Interviewer: The target is a tail assembly chaperone from Xanthomonas, or possibly one domain of it: MSIKRGQAPKKIAAPLKFAGVAEKFQLDVVFINRKPSEVDALIAEGKSVSEVILFLLDSWDTDYPLSVEGINELEDDHMGVCQGIIQGYYRARRVDLEKN

The starting binder is a nanobody: QVKLEESGGGSVQTGGSLRLTCAASGRVEFINAMGWFRQAPGKEREFVSGIDFVDDEIGYADSVKGRFTISRDNAKNTVDLQMNSLKPEDTAIYYCAAALWVGSLDDESEYKYWGQGTQVTVSS

Structure prediction before any mutation:
Amino acid sequence: MSIKRGQAPKKIAAPLKFAGVAEKFQLDVVFINRKPSEVDALIAEGKSVSEVILFLLDSWDTDYPLSVEGINELEDDHMGVCQGIIQGYYRARRVDLEKN
Amino acid sequence: QVKLEESGGGSVQTGGSLRLTCAASGRVEFINAMGWFRQAPGKEREFVSGIDFVDDEIGYADSVKGRFTISRDNAKNTVDLQMNSLKPEDTAIYYCAAALWVGSLDDESEYKYWGQGTQVTVSS
Repeated sequence: MSIKRGQAPKKIAAPLKFAGVAEKFQLDVVFINRKPSEVDALIAEGKSVSEVILFLLDSWDTDYPLSVEGINELEDDHMGVCQGIIQGYYRARRVDLEKN
Repeated sequence: QVKLEESGGGSVQTGGSLRLTCAASGRVEFINAMGWFRQAPGKEREFVSGIDFVDDEIGYADSVKGRFTISRDNAKNTVDLQMNSLKPEDTAIYYCAAALWVGSLDDESEYKYWGQGTQVTVSS
């Protein structure tokens, strides 16, 4: 099947799994399929990590509000979650050459 | 907005070992790849080793495979390069580099942040 312009998914559902010494949990998210250049621009403007994450997320399965304040609270309660969400975005978008 | 600092360089005799460390500070949440490059006098800078944080892919230049080991500390945003069985040909300035994302670990043009470099000298 050949690939054509306009076929990229607009949203990507991703289960994000986290593990630490004291806890394990899963955060199910739906990413908006933003272009890397759009993310680069927000970083260059000095946007906070929570502002970038809010730009990337359509929805998530937690009762933390999907807002800068809610994302900050989630990070305060579960240190490292923001970095994990960002890594999850790039992982969810990535295509690799299939191996036989 | 990301600062990279190399440490651990120095002088050693052939067959010796050194461990380089690169520490990233600032807006580190956006870094998804880190690598080491080196430049000997009169030569172009070349890839040594790198880690893609997204899928934990690790790469090495052929000239260092089996002798160098790259490792990462997720909690501290540091990357170490353990250099064993050092040769005079390994003498160079070693640079740490970081990227938001890379398509190829060995493509230096994809790395946006660079350290100042640390000198490694291997004497015979």

Where do they meet?

Designer: On a mostly helical face of the target. Numbering sequentially along each chain, the binder's CDR1 covers target I43, V49, V52 and I86, CDR2 meets Y90, R91 and R94, and CDR3 rests on I43 and Y90. Structures and outcomes alike are computed, not measured, with binding changes reflecting how a prediction model rates each interface.

Interviewer: The first candidate has R27->Y in CDR1 and L100->E in CDR3. R27 hydrogen-bonds to the backbone of target I43 and K47 and touches G46, while L100 lies against I43 and Y90. What happens?

Designer: The pair is predicted to impair binding, and no reliable pose emerges. Losing arginine's hydrogen bonds could hurt, as could putting a charge beside hydrophobic surface.

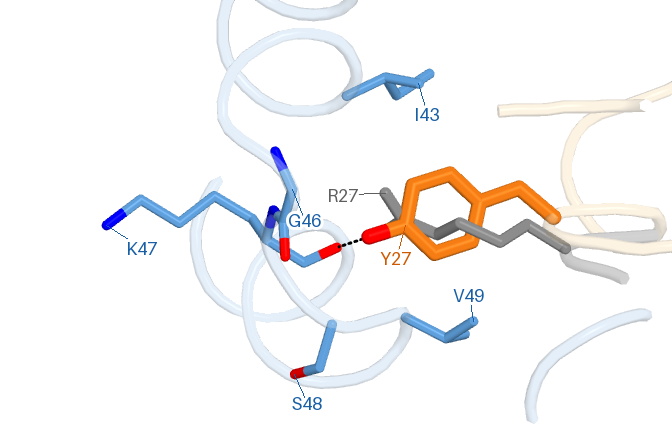
R27->Y near target I43, G46 and K47, with the old side chain gray, the new one orange and target residues blue. Dashes in these pictures mark polar contacts in a single prediction; a bond that most other predictions lack is treated as absent in the text.

Interviewer: What about R27->F with F53->S? F53, in CDR2, only grazes target Q87 and R91.

Designer: That scores below the starting design, with an uncertain placement. Phenylalanine cannot donate arginine's hydrogen bonds, though the serine may contribute too.

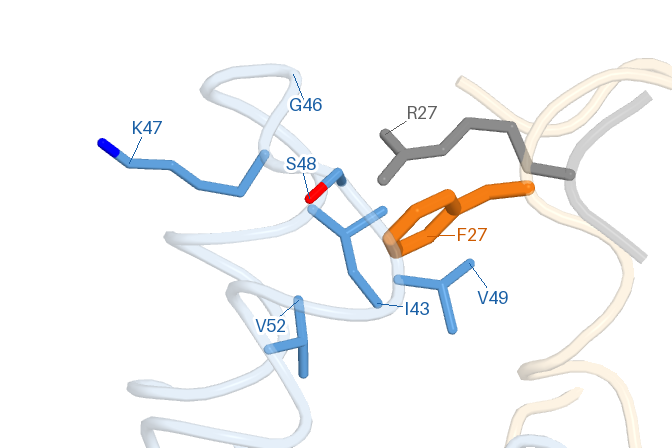
R27->F beside target I43, G46, K47 and V49.

Interviewer: Next come N32->S and L100->R. N32, in CDR1, brushes target I86, Q87 and Y90, and L100 has its contacts with I43 and Y90.

Designer: The predicted effect is large and positive, so this becomes the working design. R100 forms a salt bridge with target D40 while still lying against I43. S32 only skims Q87 and Y90, and R27 loses its bond to I43. Arginine's long stem and charged tip seem suited to a hydrophobic residue beside an acid, but neither edit is tested alone.

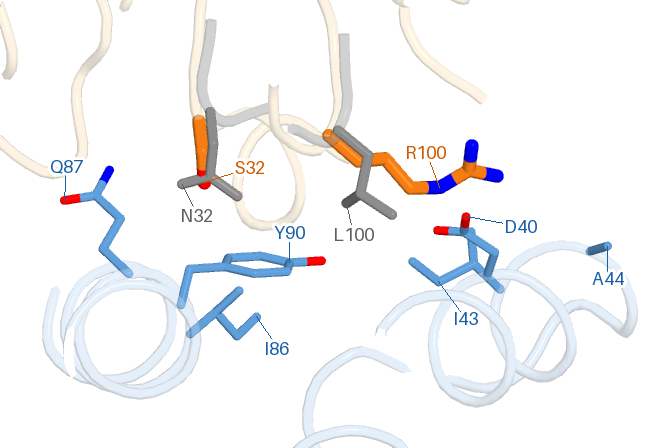
L100->R and N32->S with target D40, I43, Q87 and Y90.

Interviewer: And R100->K alone, at that contact with target D40 and I43?

Designer: It is disfavored by the calculation. Lysine keeps both the salt bridge and the packing, and R27 regains its bond to I43, so the contacts don't explain the drop. Arginine's flat, branched tip may simply fit better.

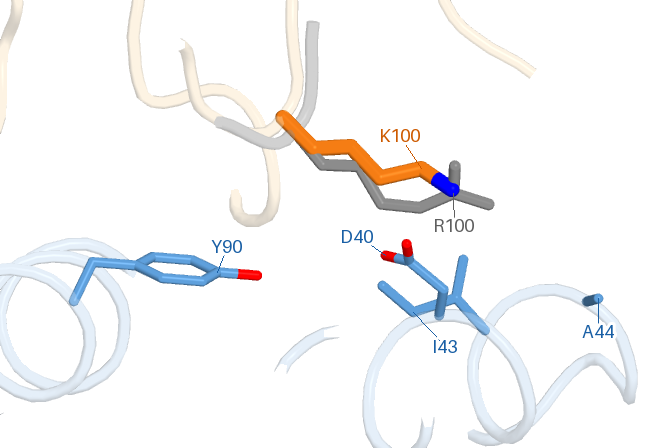
R100->K next to target D40 and I43.

Interviewer: F30, in CDR1, nestles among target I43, V49, V52 and I86. How does F30->Y fare?

Designer: It scores far below the working design, and the model cannot place the binder with confidence. The only addition is a hydroxyl, which probably finds neither room nor a hydrogen-bond partner among those hydrophobic side chains.

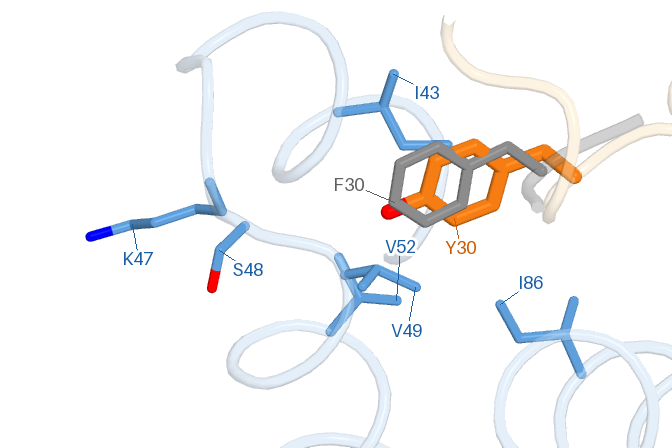
F30->Y among target I43, V49, V52 and I86.

Interviewer: Take E29->Y with S32->P, both in CDR1. E29 now touches target V49 and Q83, and S32 lightly meets Q87 and Y90.

Designer: Together they are predicted to impair binding severely, leaving no dependable pose. Tyrosine may be too bulky, or proline may distort the loop that presents F30.

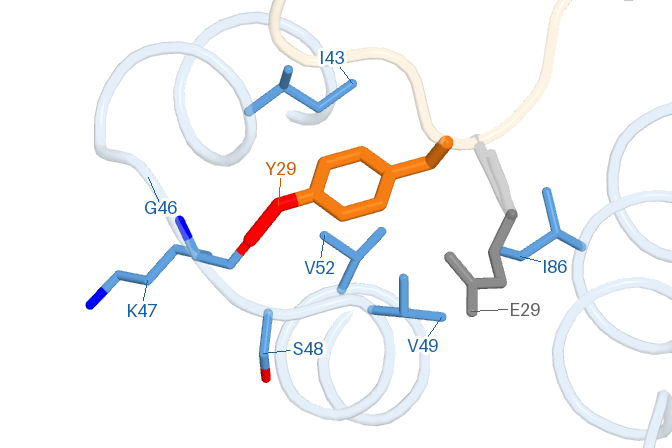
E29->Y near target V49, V52 and I86.

Interviewer: Suppose F30->L is paired with D55->S. F30 fills its hydrophobic patch, and D55, in CDR2, makes a salt bridge with target R94.

Designer: The predicted effect is strongly negative, and the docking is uncertain. Leucine may fill the patch less fully than a ring, while serine gives up the charge pairing. Either could account for it.

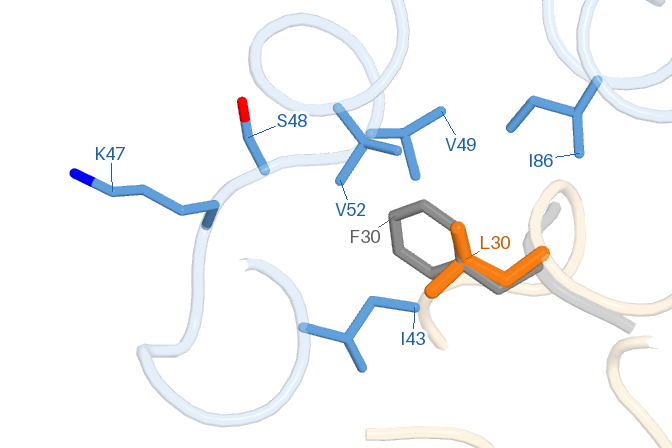
F30->L facing target I43, V49, V52 and I86.

Interviewer: What of D55->N with R100->K, at the salt bridges to target R94 and D40, respectively?

Designer: That scores far below the working design, without a trustworthy pose. The drop exceeds that for lysine alone, which suggests D55's charge matters, since asparagine is similar in shape but neutral.

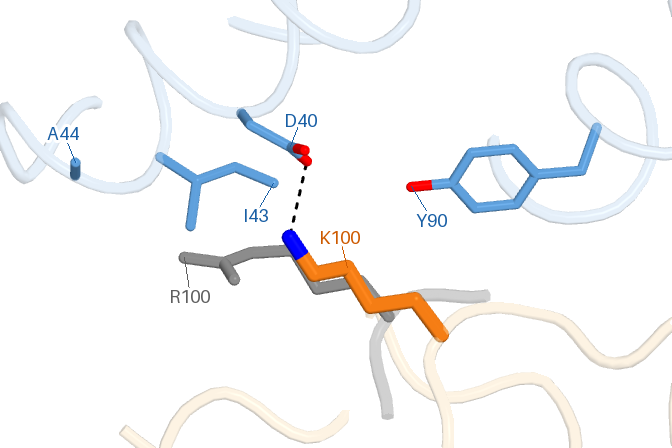
R100->K with target D40, I43 and Y90.

Interviewer: In CDR3, we have R100->F and W101->F. R100 meets target D40 and I43, and W101 leans on P36 and Y90.

Designer: The calculation disfavors the pair. F100 keeps the I43 contact but cannot pair with D40, and F101 lies against V39, D40 and Y90. Elsewhere, F30's backbone bonds to target Y90 and S32 settles against it, while E29 leaves Q83. Those gains apparently don't cover the lost salt bridge and the smaller ring at 101.

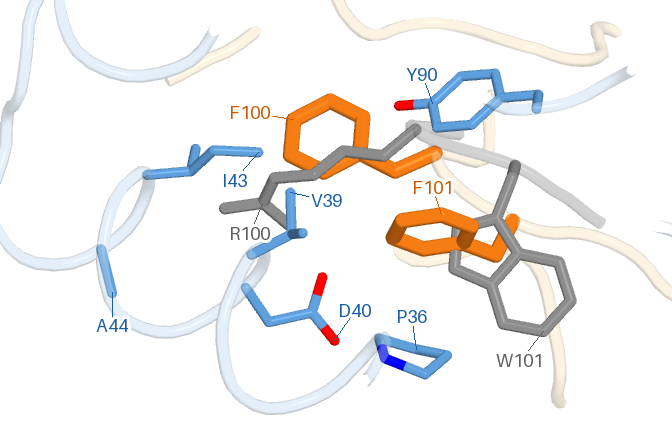
W101->F and R100->F by target P36, V39, D40, I43 and Y90.

Interviewer: Consider R27->M and F30->W. R27 bonds to the backbone of target K47, and F30 sits in its hydrophobic patch.

Designer: They are predicted to impair binding greatly, and no convincing complex forms. Tryptophan may overfill the patch, and methionine cannot replace the hydrogen bond.

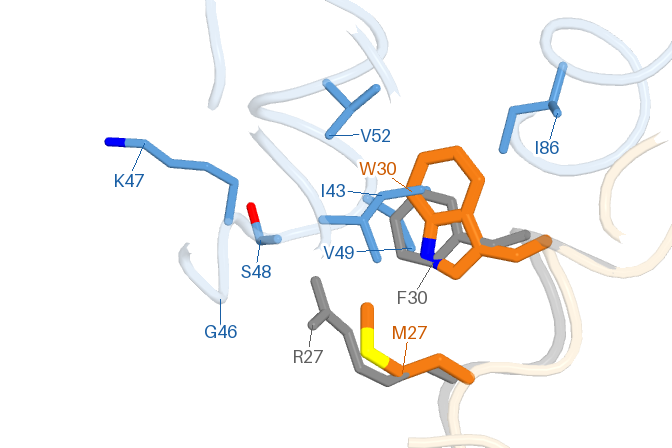
F30->W and R27->M near target I43, K47, V49 and I86.

Interviewer: How about F30->Y with R100->S? Both old residues touch target I43, F30 within its patch and R100 beside D40.

Designer: The predicted effect is large and negative, with the pose unresolved. Serine is too short and neutral to stand in for arginine, but tyrosine already does comparable damage alone, so this says little about position 100.

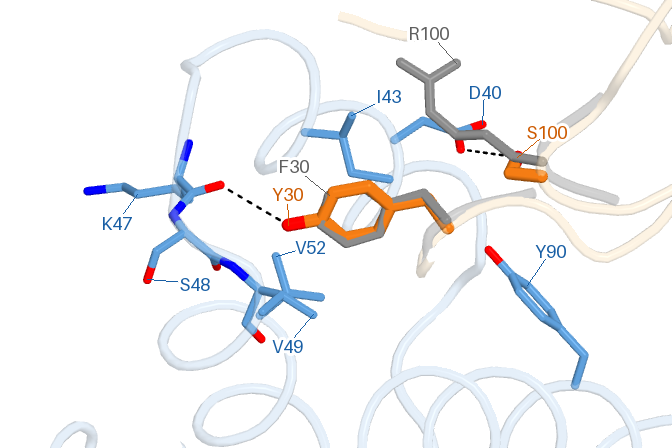
F30->Y and R100->S around target D40, I43, V49 and V52.

Interviewer: Now V54->A with W101->F. V54, in CDR2, presses on target Y90, R91 and R94, and W101 on P36 and Y90.

Designer: This candidate scores far below the working design and has no reliable placement. Both edits shrink side chains around target Y90, which may leave too little packing there, but their shares can't be separated.

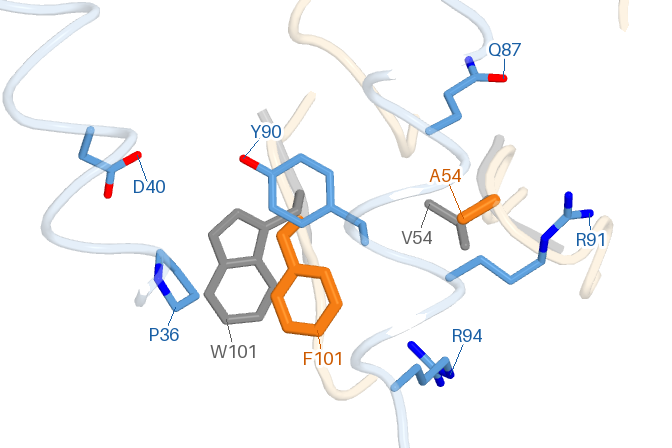
V54->A and W101->F with target P36, Y90, R91 and R94.

Interviewer: Then E29->I and D52->H. E29 touches target V49 and Q83, while D52, in CDR2, forms a salt bridge with R94.

Designer: These are predicted to improve binding, and both enter the working design. I29 reaches target V49, C82, Q83 and I86, plausibly extending the hydrophobic contact beside F30. H52 hydrogen-bonds to R94 and rests against it, while binder E57 picks up a salt bridge to that arginine. F30's backbone also bonds to target Y90, and S32 closes against it. The credit belongs to the pair.

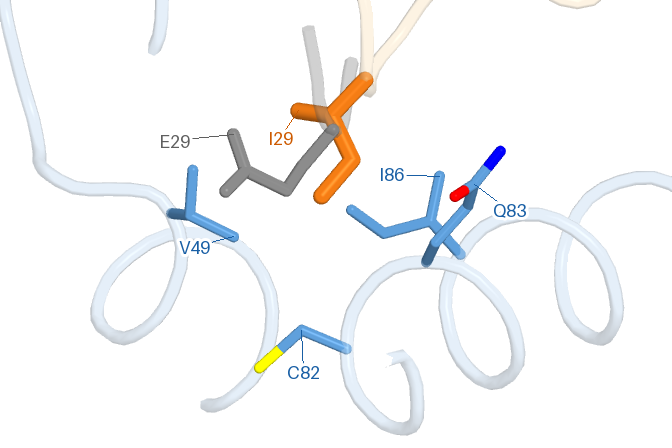
E29->I beside target V49, C82, Q83 and I86.

Interviewer: What do R100->K and V102->Q do? R100 holds target D40 and I43, while its CDR3 neighbor V102 has no consistent target contact.

Designer: They are heavily disfavored by the calculation, and the pose becomes doubtful. Lysine already scores lower on its own, and glutamine might additionally disturb the loop's shape.

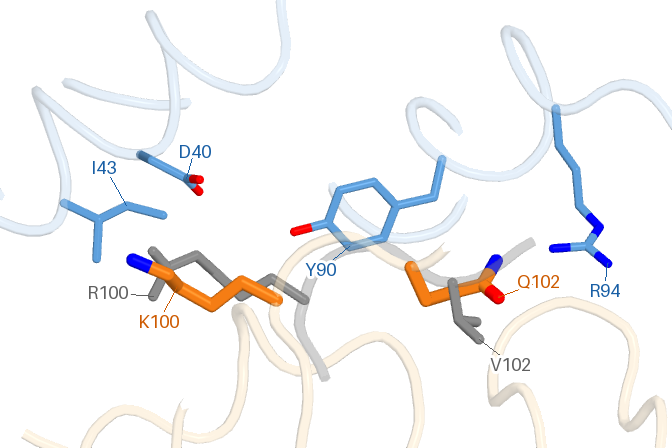
R100->K and V102->Q near target D40, I43, Y90 and R94.

Interviewer: And V54->A by itself, with valine now against target Y90 and R91?

Designer: It scores far above the working design and is carried forward. A54 lies against target Q87 and R91, and its backbone hydrogen-bonds to Q87. Binder D55 gains a salt bridge with R91, while E57 loses its bridge to R94. The smaller side chain probably lets CDR2 settle closer to the helix. Its earlier poor showing comes with W101->F and without I29 and H52, so the benefit seems to depend on context.

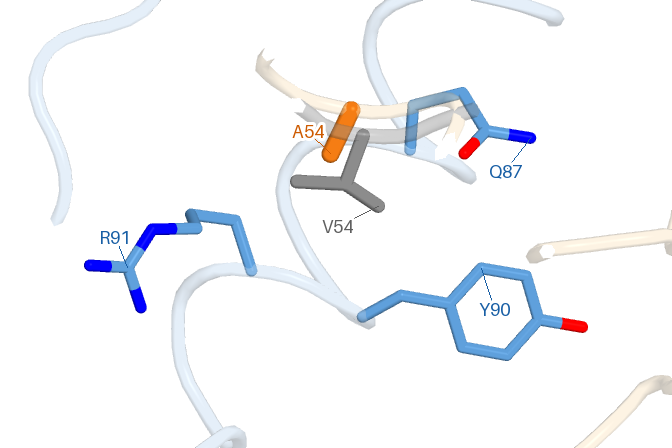
V54->A against target Q87, Y90 and R91.

Interviewer: What about I31->Q in CDR1 with F53->L? I31 bonds through its backbone to target Q87, which F53 just brushes.

Designer: The predicted effect is neutral, so the working design stays. Q31 keeps the backbone bond, and L53 is just as peripheral. A backbone contact can survive a side-chain swap, which likely explains the tolerance.

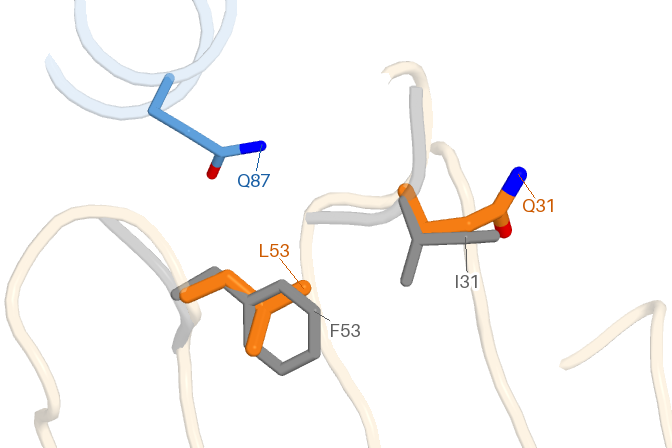
I31->Q and F53->L beside target Q87.

Interviewer: Take I29->E with W101->R. I29 covers target V49, Q83 and I86. W101 now spans P36, V39, D40, Y89 and Y90, and hydrogen-bonds to D40.

Designer: The pair is predicted to impair binding sharply. E29 retains only V49. R101 makes a salt bridge with D40 and touches P36 and Y90, but leaves V39 and Y89. The binder's F30, I31 and A54 lose their backbone bonds, despite new contacts from R27, F53 and E57. Added charge seems a poor substitute for close hydrophobic packing here.

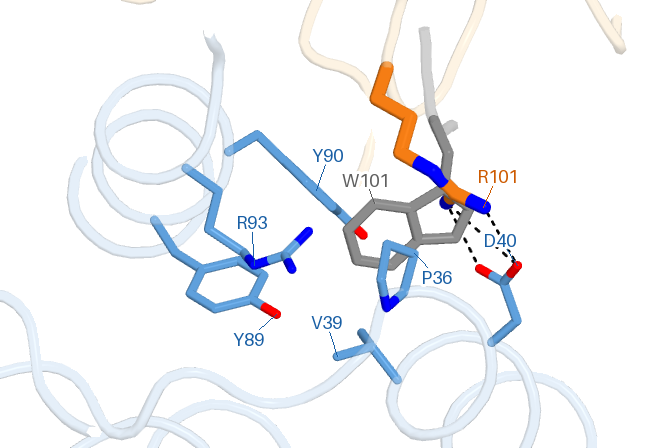
W101->R among target P36, V39, D40, Y89 and Y90.

Interviewer: And F30->M with A54->S? F30 occupies its patch and bonds to target Y90 through its backbone, while A54 meets Q87 and R91.

Designer: That scores far below the working design, with no secure pose. Flexible methionine may fill the patch poorly, and serine's hydroxyl may not suit the close approach at 54.

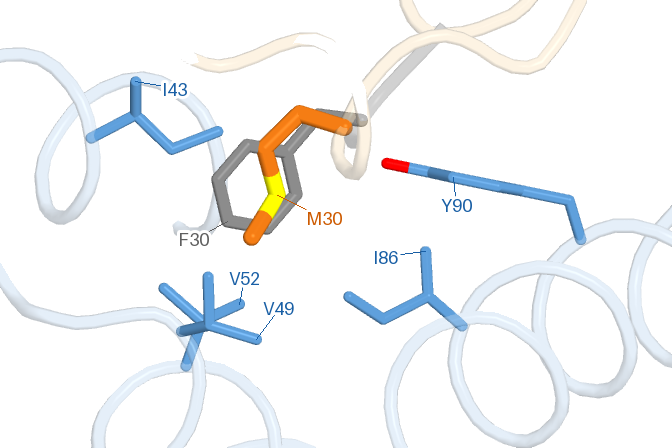
F30->M surrounded by target I43, V49, V52, I86 and Y90.

Interviewer: Which design comes out best overall?

Designer: The one carrying E29->I, N32->S, D52->H, V54->A and L100->R. It scores far above the start, and its predicted interface is confident. Its sequence is: QVKLEESGGGSVQTGGSLRLTCAASGRVIFISAMGWFRQAPGKEREFVSGIHFADDEIGYADSVKGRFTISRDNAKNTVDLQMNSLKPEDTAIYYCAAARWVGSLDDESEYKYWGQGTQVTVSS

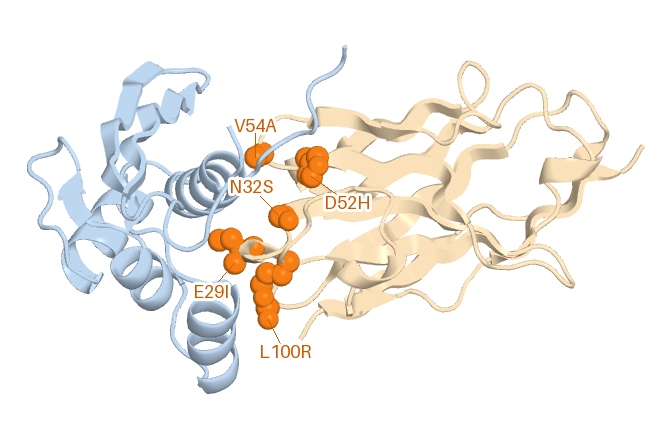
The final complex, with the target pale blue, the binder pale orange and side chains that differ from the start as orange spheres.

Interviewer: So what does this target want from a binder?

Designer: The predictions favor phenylalanine at binder position 30, on target I43, V49, V52 and I86, with hydrophobic I29 alongside. In CDR3 they favor arginine at 100, pairing with target D40 while covering I43, and tryptophan at 101, spread across P36, V39, Y89 and Y90. In CDR2 they favor a small alanine at 54 near target Q87 and an acid at 55 for R91 and R94. The best design also has R27 bonding to target K47, S32 against Y90, H52 against R94 and framework N74 bonding to Q83, though none is tested alone. Positions 31 and 53 appear more forgiving.

The clearest things to avoid are tyrosine at 30 and lysine at 100, each disfavored by itself. Other replacements of F30, neutralizing D55, and replacing R27 or W101 also score lower, but always alongside another edit, so those warnings are less certain.